# Substitutions in a minibinder against an RNA polymerase sigma factor

Our target was an RNA polymerase sigma factor from Eubacteriales, possibly a single domain of it.

Target sequence: MSEEIENITYFSKTDLLHEIILDEEKNALWNALRKLSDKKREVILLQYFAGFDQRKIAAVLQITPENVRILSYRAKKELKKLLGGERKL

Starting minibinder: GFSDEAVIELLKSVYEDYDNGYYMIEIDADGLTIVFLLQFPPNSENEEDATIKLAVPKDDSNAPLYDIDYKLFNEVLNFSPEELIEFVEELQQ

Folding the sequences together gives this model.
Amino acid sequence: MSEEIENITYFSKTDLLHEIILDEEKNALWNALRKLSDKKREVILLQYFAGFDQRKIAAVLQITPENVRILSYRAKKELKKLLGGERKL
Amino acid sequence: GFSDEAVIELLKSVYEDYDNGYYMIEIDADGLTIVFLLQFPPNSENEEDATIKLAVPKDDSNAPLYDIDYKLFNEVLNFSPEELIEFVEELQQ
């Protein structure tokens, strides 16, 4: 474990800022979102950034609520892979 | 831009492996993807009480959903890739 990792962890722990996010993390998320298929990205944007519930998303996209859940799940799984790859460095 | 709170909520959801009230299991075999959606009644201790739906998502389309019982769900989890392909072909007839 490097000193840099400990310093980052310490900064997060000593501060109520565990709800604050760095510009670098926002940029990484944006880059990952751009790599998603259009439908997966749209579901994520509606769910998390427009605040729509599952049923409203389903109505907007004209798919079933279960398919909204499937798209959201698969989108987040893909985002985890894309974001985890950046953490290696 | 996006609010910090929305970004934080999304990132927490990405790194946490759950969906409230539902469990999802994805199986990939030779280009075939199957997703199970399991919903357990509140306070259920019996896995057989789950409502189980199967989807075969392709191209982010509105995939048909199939209700399956717990016994069939368990059998499918043990299928070979060839068995999965045959099962999906029969299911979609």

Every structure, and every verdict on whether binding rose, fell or held, was computed rather than measured.

## A6S

We began in the binder's first helix, where A6 rested against target F49. A6S was expected to leave affinity intact, and the starting design remained the reference, our best so far. Serine kept the F49 contact and formed a hydrogen bond to the backbone of target Y48, perhaps gaining only enough to repay the water its hydroxyl had to shed.

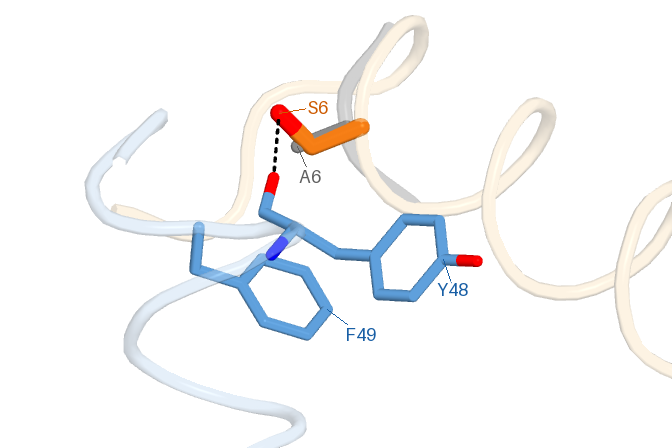
A6S beside target Y48 and F49, with the old side chain gray, the new one orange and target residues blue. In every panel, a dashed line is a polar contact in that particular model; the text goes by what most predictions agree on, which may be fewer bonds.

## V7E+L10F

On the same helix, V7 lay against target I21, L29 and F49, while L10 nestled among target L29, I44, Y48, F49 and K76. With V7E+L10F in place, predicted binding fell steeply. The candidate could not be placed reliably on the target. Either a charge in this greasy patch or a ring too bulky for it could have been responsible.

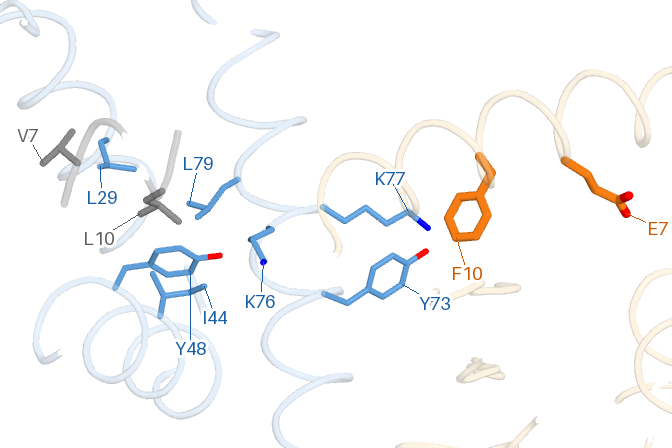
V7E+L10F laid onto the reference pose, near target L29, I44, Y48 and K76.

## M24A+E26D

On the binder's first strand, M24 touched target R69, I70 and Y73. Its neighbor E26 leaned on Y73 and formed salt bridges with target R74 and K77. With M24A+E26D, affinity was predicted to increase, and this candidate became the reference.

Alanine retained only Y73. Aspartate gave up the R74 bridge, kept K77 and gained a hydrogen bond to Y73, while binder L37 lost touch with target E66. Shorter side chains may have let the strand settle against Y73, though neither substitution could be credited alone.

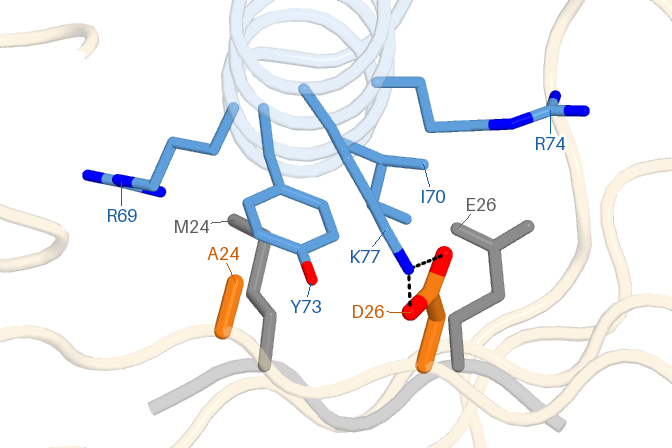
M24A+E26D with target R69, I70, Y73, R74 and K77.

## L11F

Back in the first helix, L11 only grazed target I21, L29 and L83. The binder with L11F was expected to bind less avidly than the reference. Yet phenylalanine packed against all of these, and against target E25 too. The added contacts did not explain the loss, although the rigid ring may have been awkward to accommodate.

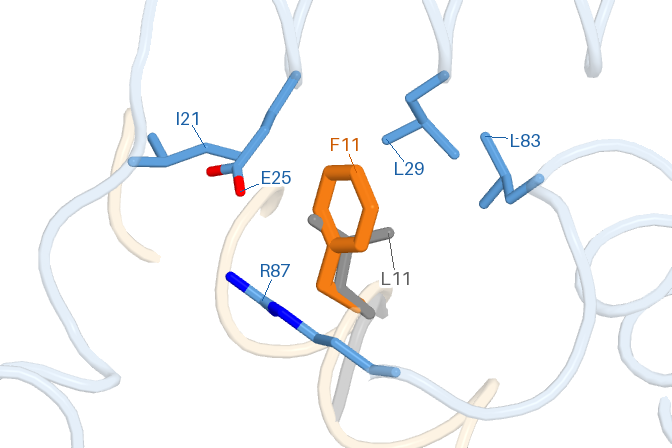
L11F among target I21, E25, L29, L83 and R87.

## A24V+N62R

Binder A24 sat against target Y73. In a loop, binder N62 touched target I63 and hydrogen-bonded to the backbone of T64. A24V+N62R was expected to lower affinity sharply, and no dependable complex emerged. Branched valine might have crowded Y73, or the long, charged arginine might have spoiled a fit suited to a compact amide.

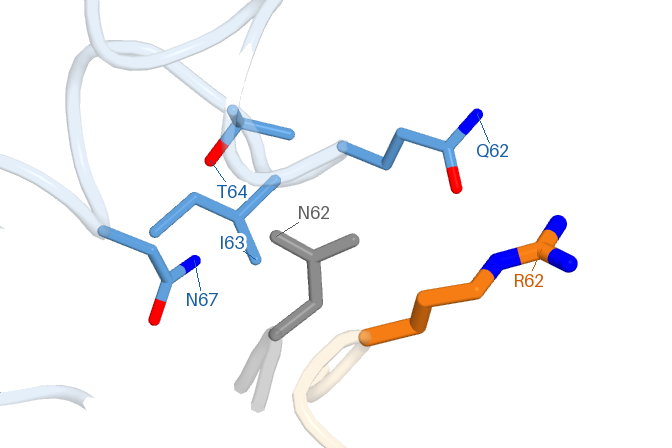
N62R laid onto the reference pose, near target Q62, I63, T64 and N67.

## D19L

Binder D19, in the loop after the first helix, formed a salt bridge with target K76. With D19L in place, computed binding fell a long way. Leucine hardly reached K76, and binder L10 lost that lysine too, although binder K53 picked up target E66. Since leucine is close to aspartate in size but uncharged, the missing charge pair was the likeliest cause.

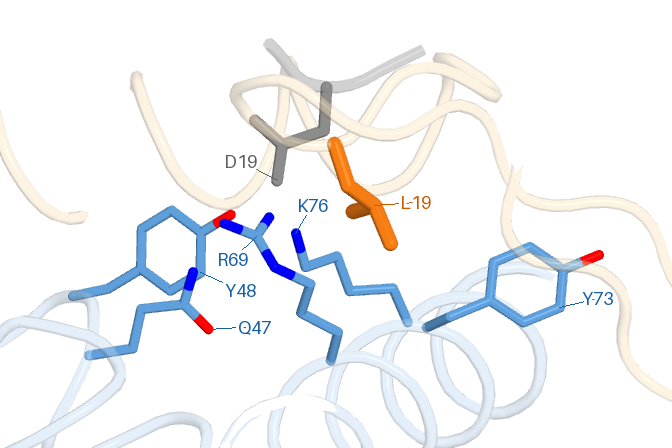
D19L near target Q47, Y48, R69, Y73 and K76.

## I8E+I25M

I8, on the binder's first helix, contacted target E19 and I21, while I25, on its first strand, just brushed target Y73. Given I8E+I25M, affinity was predicted to increase, and we had a new reference.

Glutamate traded the old contacts for a salt bridge with target R87. Binder V7 gained target K26, and binder L11 gained target E25 and R87. Methionine stayed as peripheral as isoleucine. The salt bridge was an appealing explanation, but I8E was never tested alone.

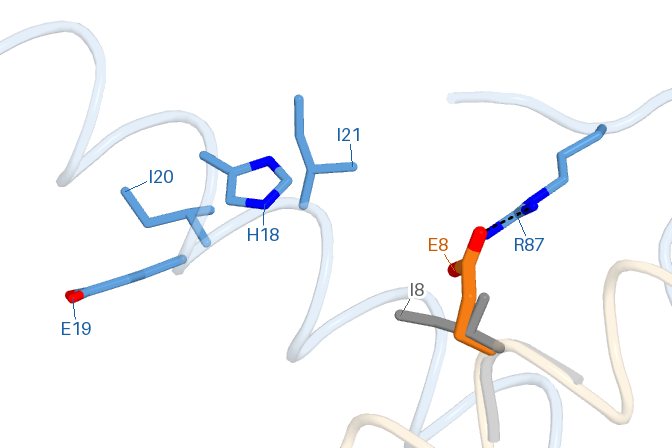
I8E with target E19, I21 and R87.

## S13Q+Y22L

S13, in the binder's first helix, touched target Y48 and hydrogen-bonded to both Y48 and K76. Binder Y22, in a loop, lay against target R69. The S13Q+Y22L candidate was expected to bind less avidly than the reference.

Glutamine still touched Y48 but made neither hydrogen bond. Leucine kept R69, and binder Y15 gained target L83. Glutamine may have been too long to replace serine's hydroxyl, though losing an aromatic ring beside arginine could also have mattered.

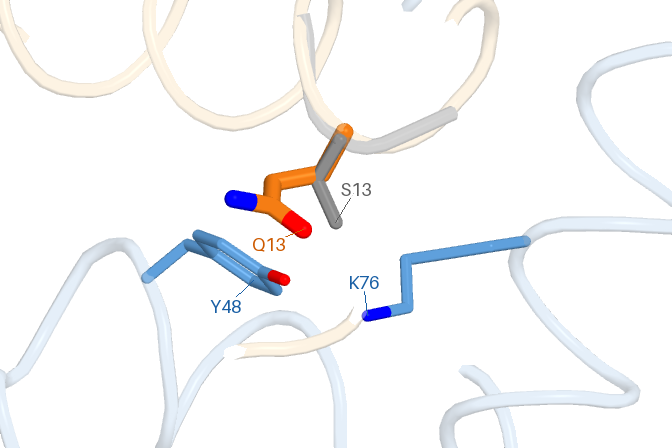
S13Q beside target Y48 and K76.

## D60E+L65V

Both positions lay in a binder loop. D60 hydrogen-bonded to target S37, formed a salt bridge with K40 and touched K39 and L71, while L65 rested on target E66. D60E+L65V was expected to lower affinity.

Both new residues kept their partners, so the differences lay elsewhere. Binder L37 and P57 lost target I70, binder A55 gained it, and binder D26 lost its hydrogen bond to target Y73. The longer acid may have displaced the binder, with valine's part unclear.

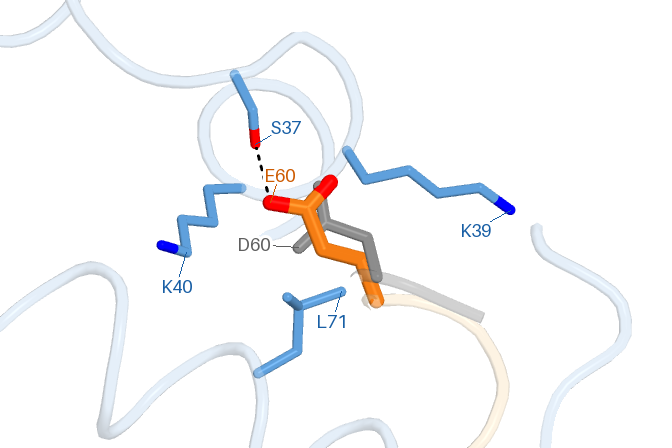
D60E with target S37, K39, K40 and L71.

## L10F+A24N

Binder L10 occupied the patch formed by target L29, I44, Y48 and F49, and binder A24 met target Y73. With L10F+A24N in place, predicted binding dropped heavily, and the model gave no trustworthy arrangement. L10F had now appeared in two such candidates, suggesting that the ring did not fit. Still, a larger, polar residue against Y73 could have contributed.

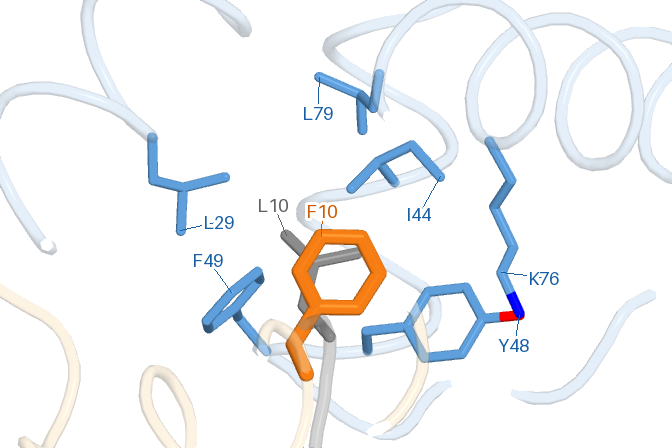
L10F among target L29, I44, Y48, F49, K76 and L79.

## L10I+L11D

Here were two adjacent leucines of the binder's helix, L10 in that same hydrophobic patch and L11 against target E25 and R87. With L10I+L11D, affinity was predicted to decrease greatly, and the binder's placement was uncertain. Isoleucine branches closer to the backbone and might have fitted poorly. Aspartate, a weak helix former, would also have brought negative charge near target E25.

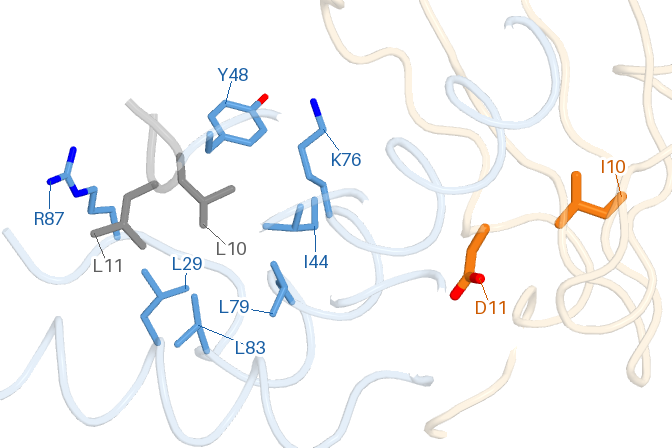
L10I+L11D laid onto the reference pose, near target L29, I44, Y48, L83 and R87.

## E9P+D59E

E9, within the binder's first helix, rested on target Y48, while binder D59, in a loop, scarcely met target R74. The binder with E9P+D59E was expected to bind far less avidly than the reference, and no convincing pose was found. Proline lacks the backbone hydrogen that a helix needs, making it the stronger suspect, though the pair was never separated.

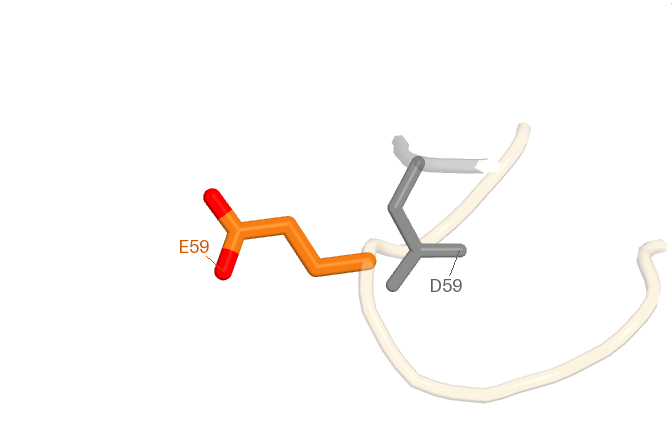
D59E laid onto the reference pose, with no target residue close enough to be drawn.

## D4N

Near the start of the helix, binder D4 formed a salt bridge with target K26. D4N was expected to leave affinity intact, and the reference stood. Asparagine hydrogen-bonded to the same lysine, so a neutral polar partner apparently sufficed here.

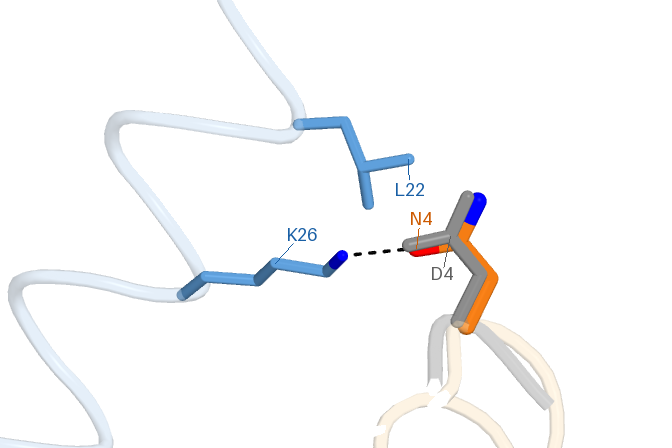
D4N near target L22 and K26.

## D60E

We returned to binder D60, which engaged target S37, K39, K40 and L71. With only D60E in place, predicted binding fell.

Glutamate preserved the local interactions, but binder P57 again lost target I70, and binder D26 its hydrogen bond to target Y73. Binder N62 also lost target I63, while binder V35 and A55 gained I70. So L65V was not needed for the earlier decline. One extra methylene probably shifted the surrounding interface.

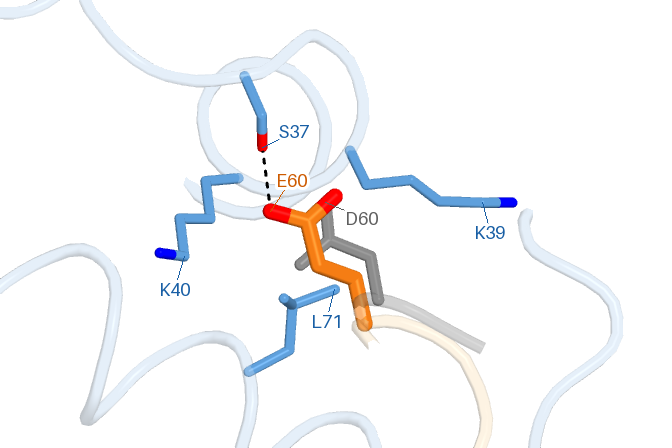
D60E against target S37, K39, K40 and L71.

## M25Q

Binder M25, on the first strand, had only glancing contact with target Y73. Given M25Q, affinity was predicted to increase, and this candidate became the reference. Glutamine was just as distant from Y73, so the contacts offered no explanation. An effect on the binder's own fold or surface was possible.

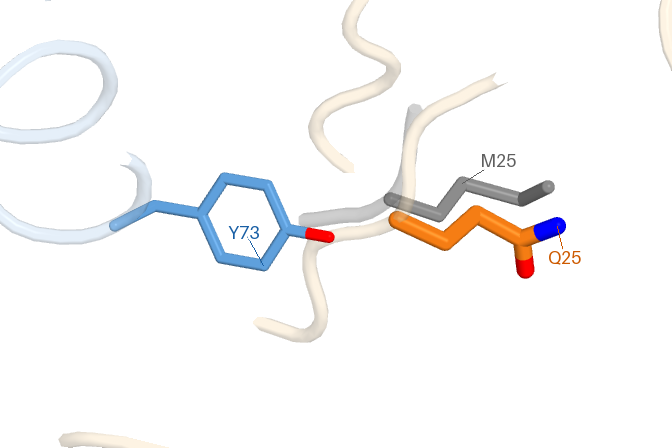
M25Q near target Y73.

## L11F on the Q25 reference

By now, binder L11 packed against target E25 and L29. The binder with L11F was expected to bind less avidly than the reference. Phenylalanine added target L83 and R87, and binder E8 no longer sat near the like charge of target E25. Both changes looked helpful, yet in a second background the larger residue brought more contact without a better prediction.

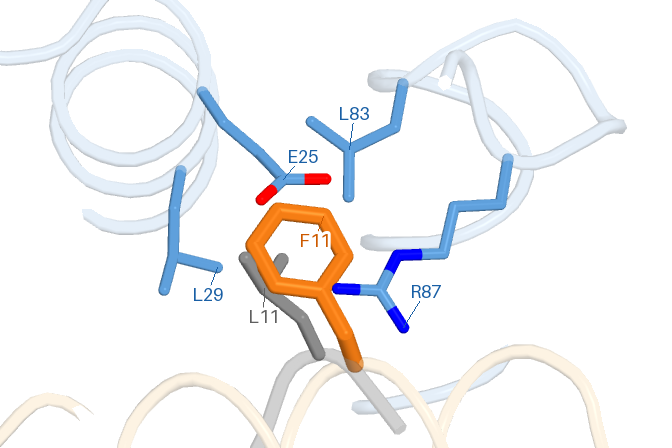
L11F among target E25, L29, L83 and R87.

## D26E+D60E

Binder D26 hydrogen-bonded to target Y73 through both backbone and side chain, and formed a salt bridge with target K77. Binder D60 held its site at target S37 and K40. D26E+D60E was expected to lower affinity substantially.

Binder E26 still touched Y73 and K77, but lost the hydrogen bonds and switched its bridge to target R74. E60 kept its partners, and binder S61 gained a hydrogen bond to target K39. However, binder P57 lost target I70, and binder N62 lost target I63 and T64. The drop exceeded that of D60E alone in an earlier background, suggesting that position 26 also preferred the shorter acid.

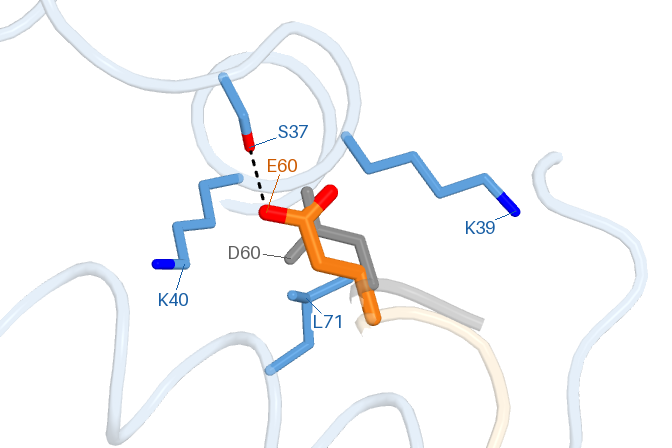
D60E beside target S37, K39, K40 and L71.

## S13Q+D26L

Binder S13 hydrogen-bonded to target Y48 and K76, and binder D26 engaged target Y73 and K77. With S13Q+D26L in place, computed binding fell sharply, leaving no reliable model of the complex. Glutamine had missed serine's hydrogen bonds before, and leucine offered neither a charge nor a polar side chain. Both sites may have been disrupted at once.

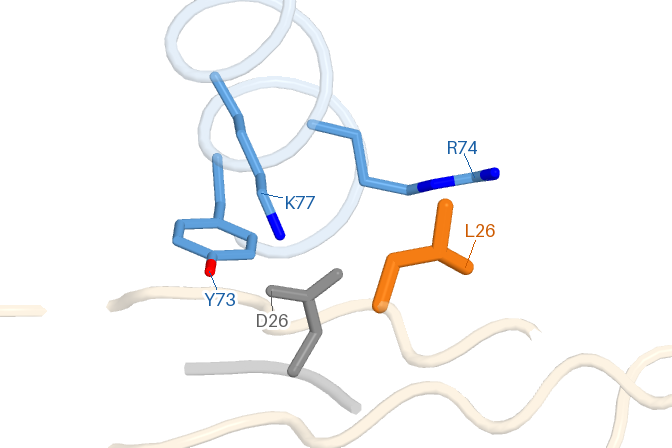
D26L laid onto the reference pose, near target Y73, R74 and K77.

## The resulting design and what the target wanted

The best design carried I8E+M24A+I25Q+E26D relative to the start. It was predicted to bind far better, with a confidently modelled interface.

Final minibinder: GFSDEAVEELLKSVYEDYDNGYYAQDIDADGLTIVFLLQFPPNSENEEDATIKLAVPKDDSNAPLYDIDYKLFNEVLNFSPEELIEFVEELQQ

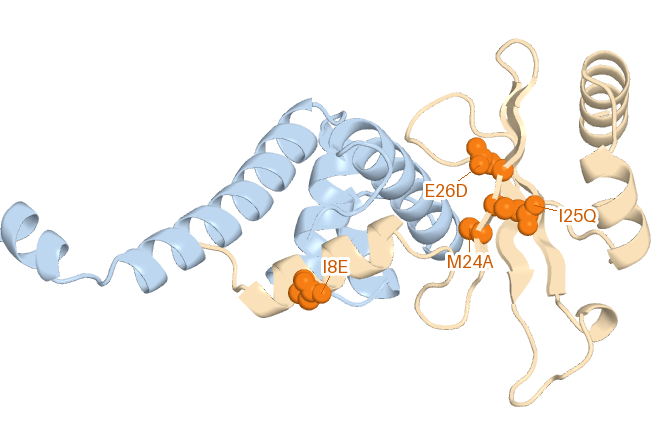
The whole final complex, with the target pale blue, the binder pale orange and side chains that differ from the start as orange spheres.

What, then, did the predictions favor? First, they favored keeping the hydrophobic face made by binder F2, V7, L10, L11 and V14, against target L29, W30, I44, Y48, F49 and L79. Leucine was preferred to phenylalanine at position 11, and every candidate that replaced L10 fared badly, though always with another substitution present.

Second, they favored short acids facing the target's lysines: binder D19 with K76, D26 with K77, and D60 with K40. The evidence was most direct for charge at position 19 and length at position 60. Paired substitutions also supported a small hydroxyl at binder position 13, alanine at 24 against target Y73, and glutamate at 8 near target R87. Glutamine was favored at binder position 25 for reasons unseen, while positions 4 and 6 tolerated small polar replacements.

Finally, the predictions argued against stripping or lengthening those key acids and against adding bulk merely to gain contacts. Less certainly, they disfavored charge on the hydrophobic face and proline within the binding helix.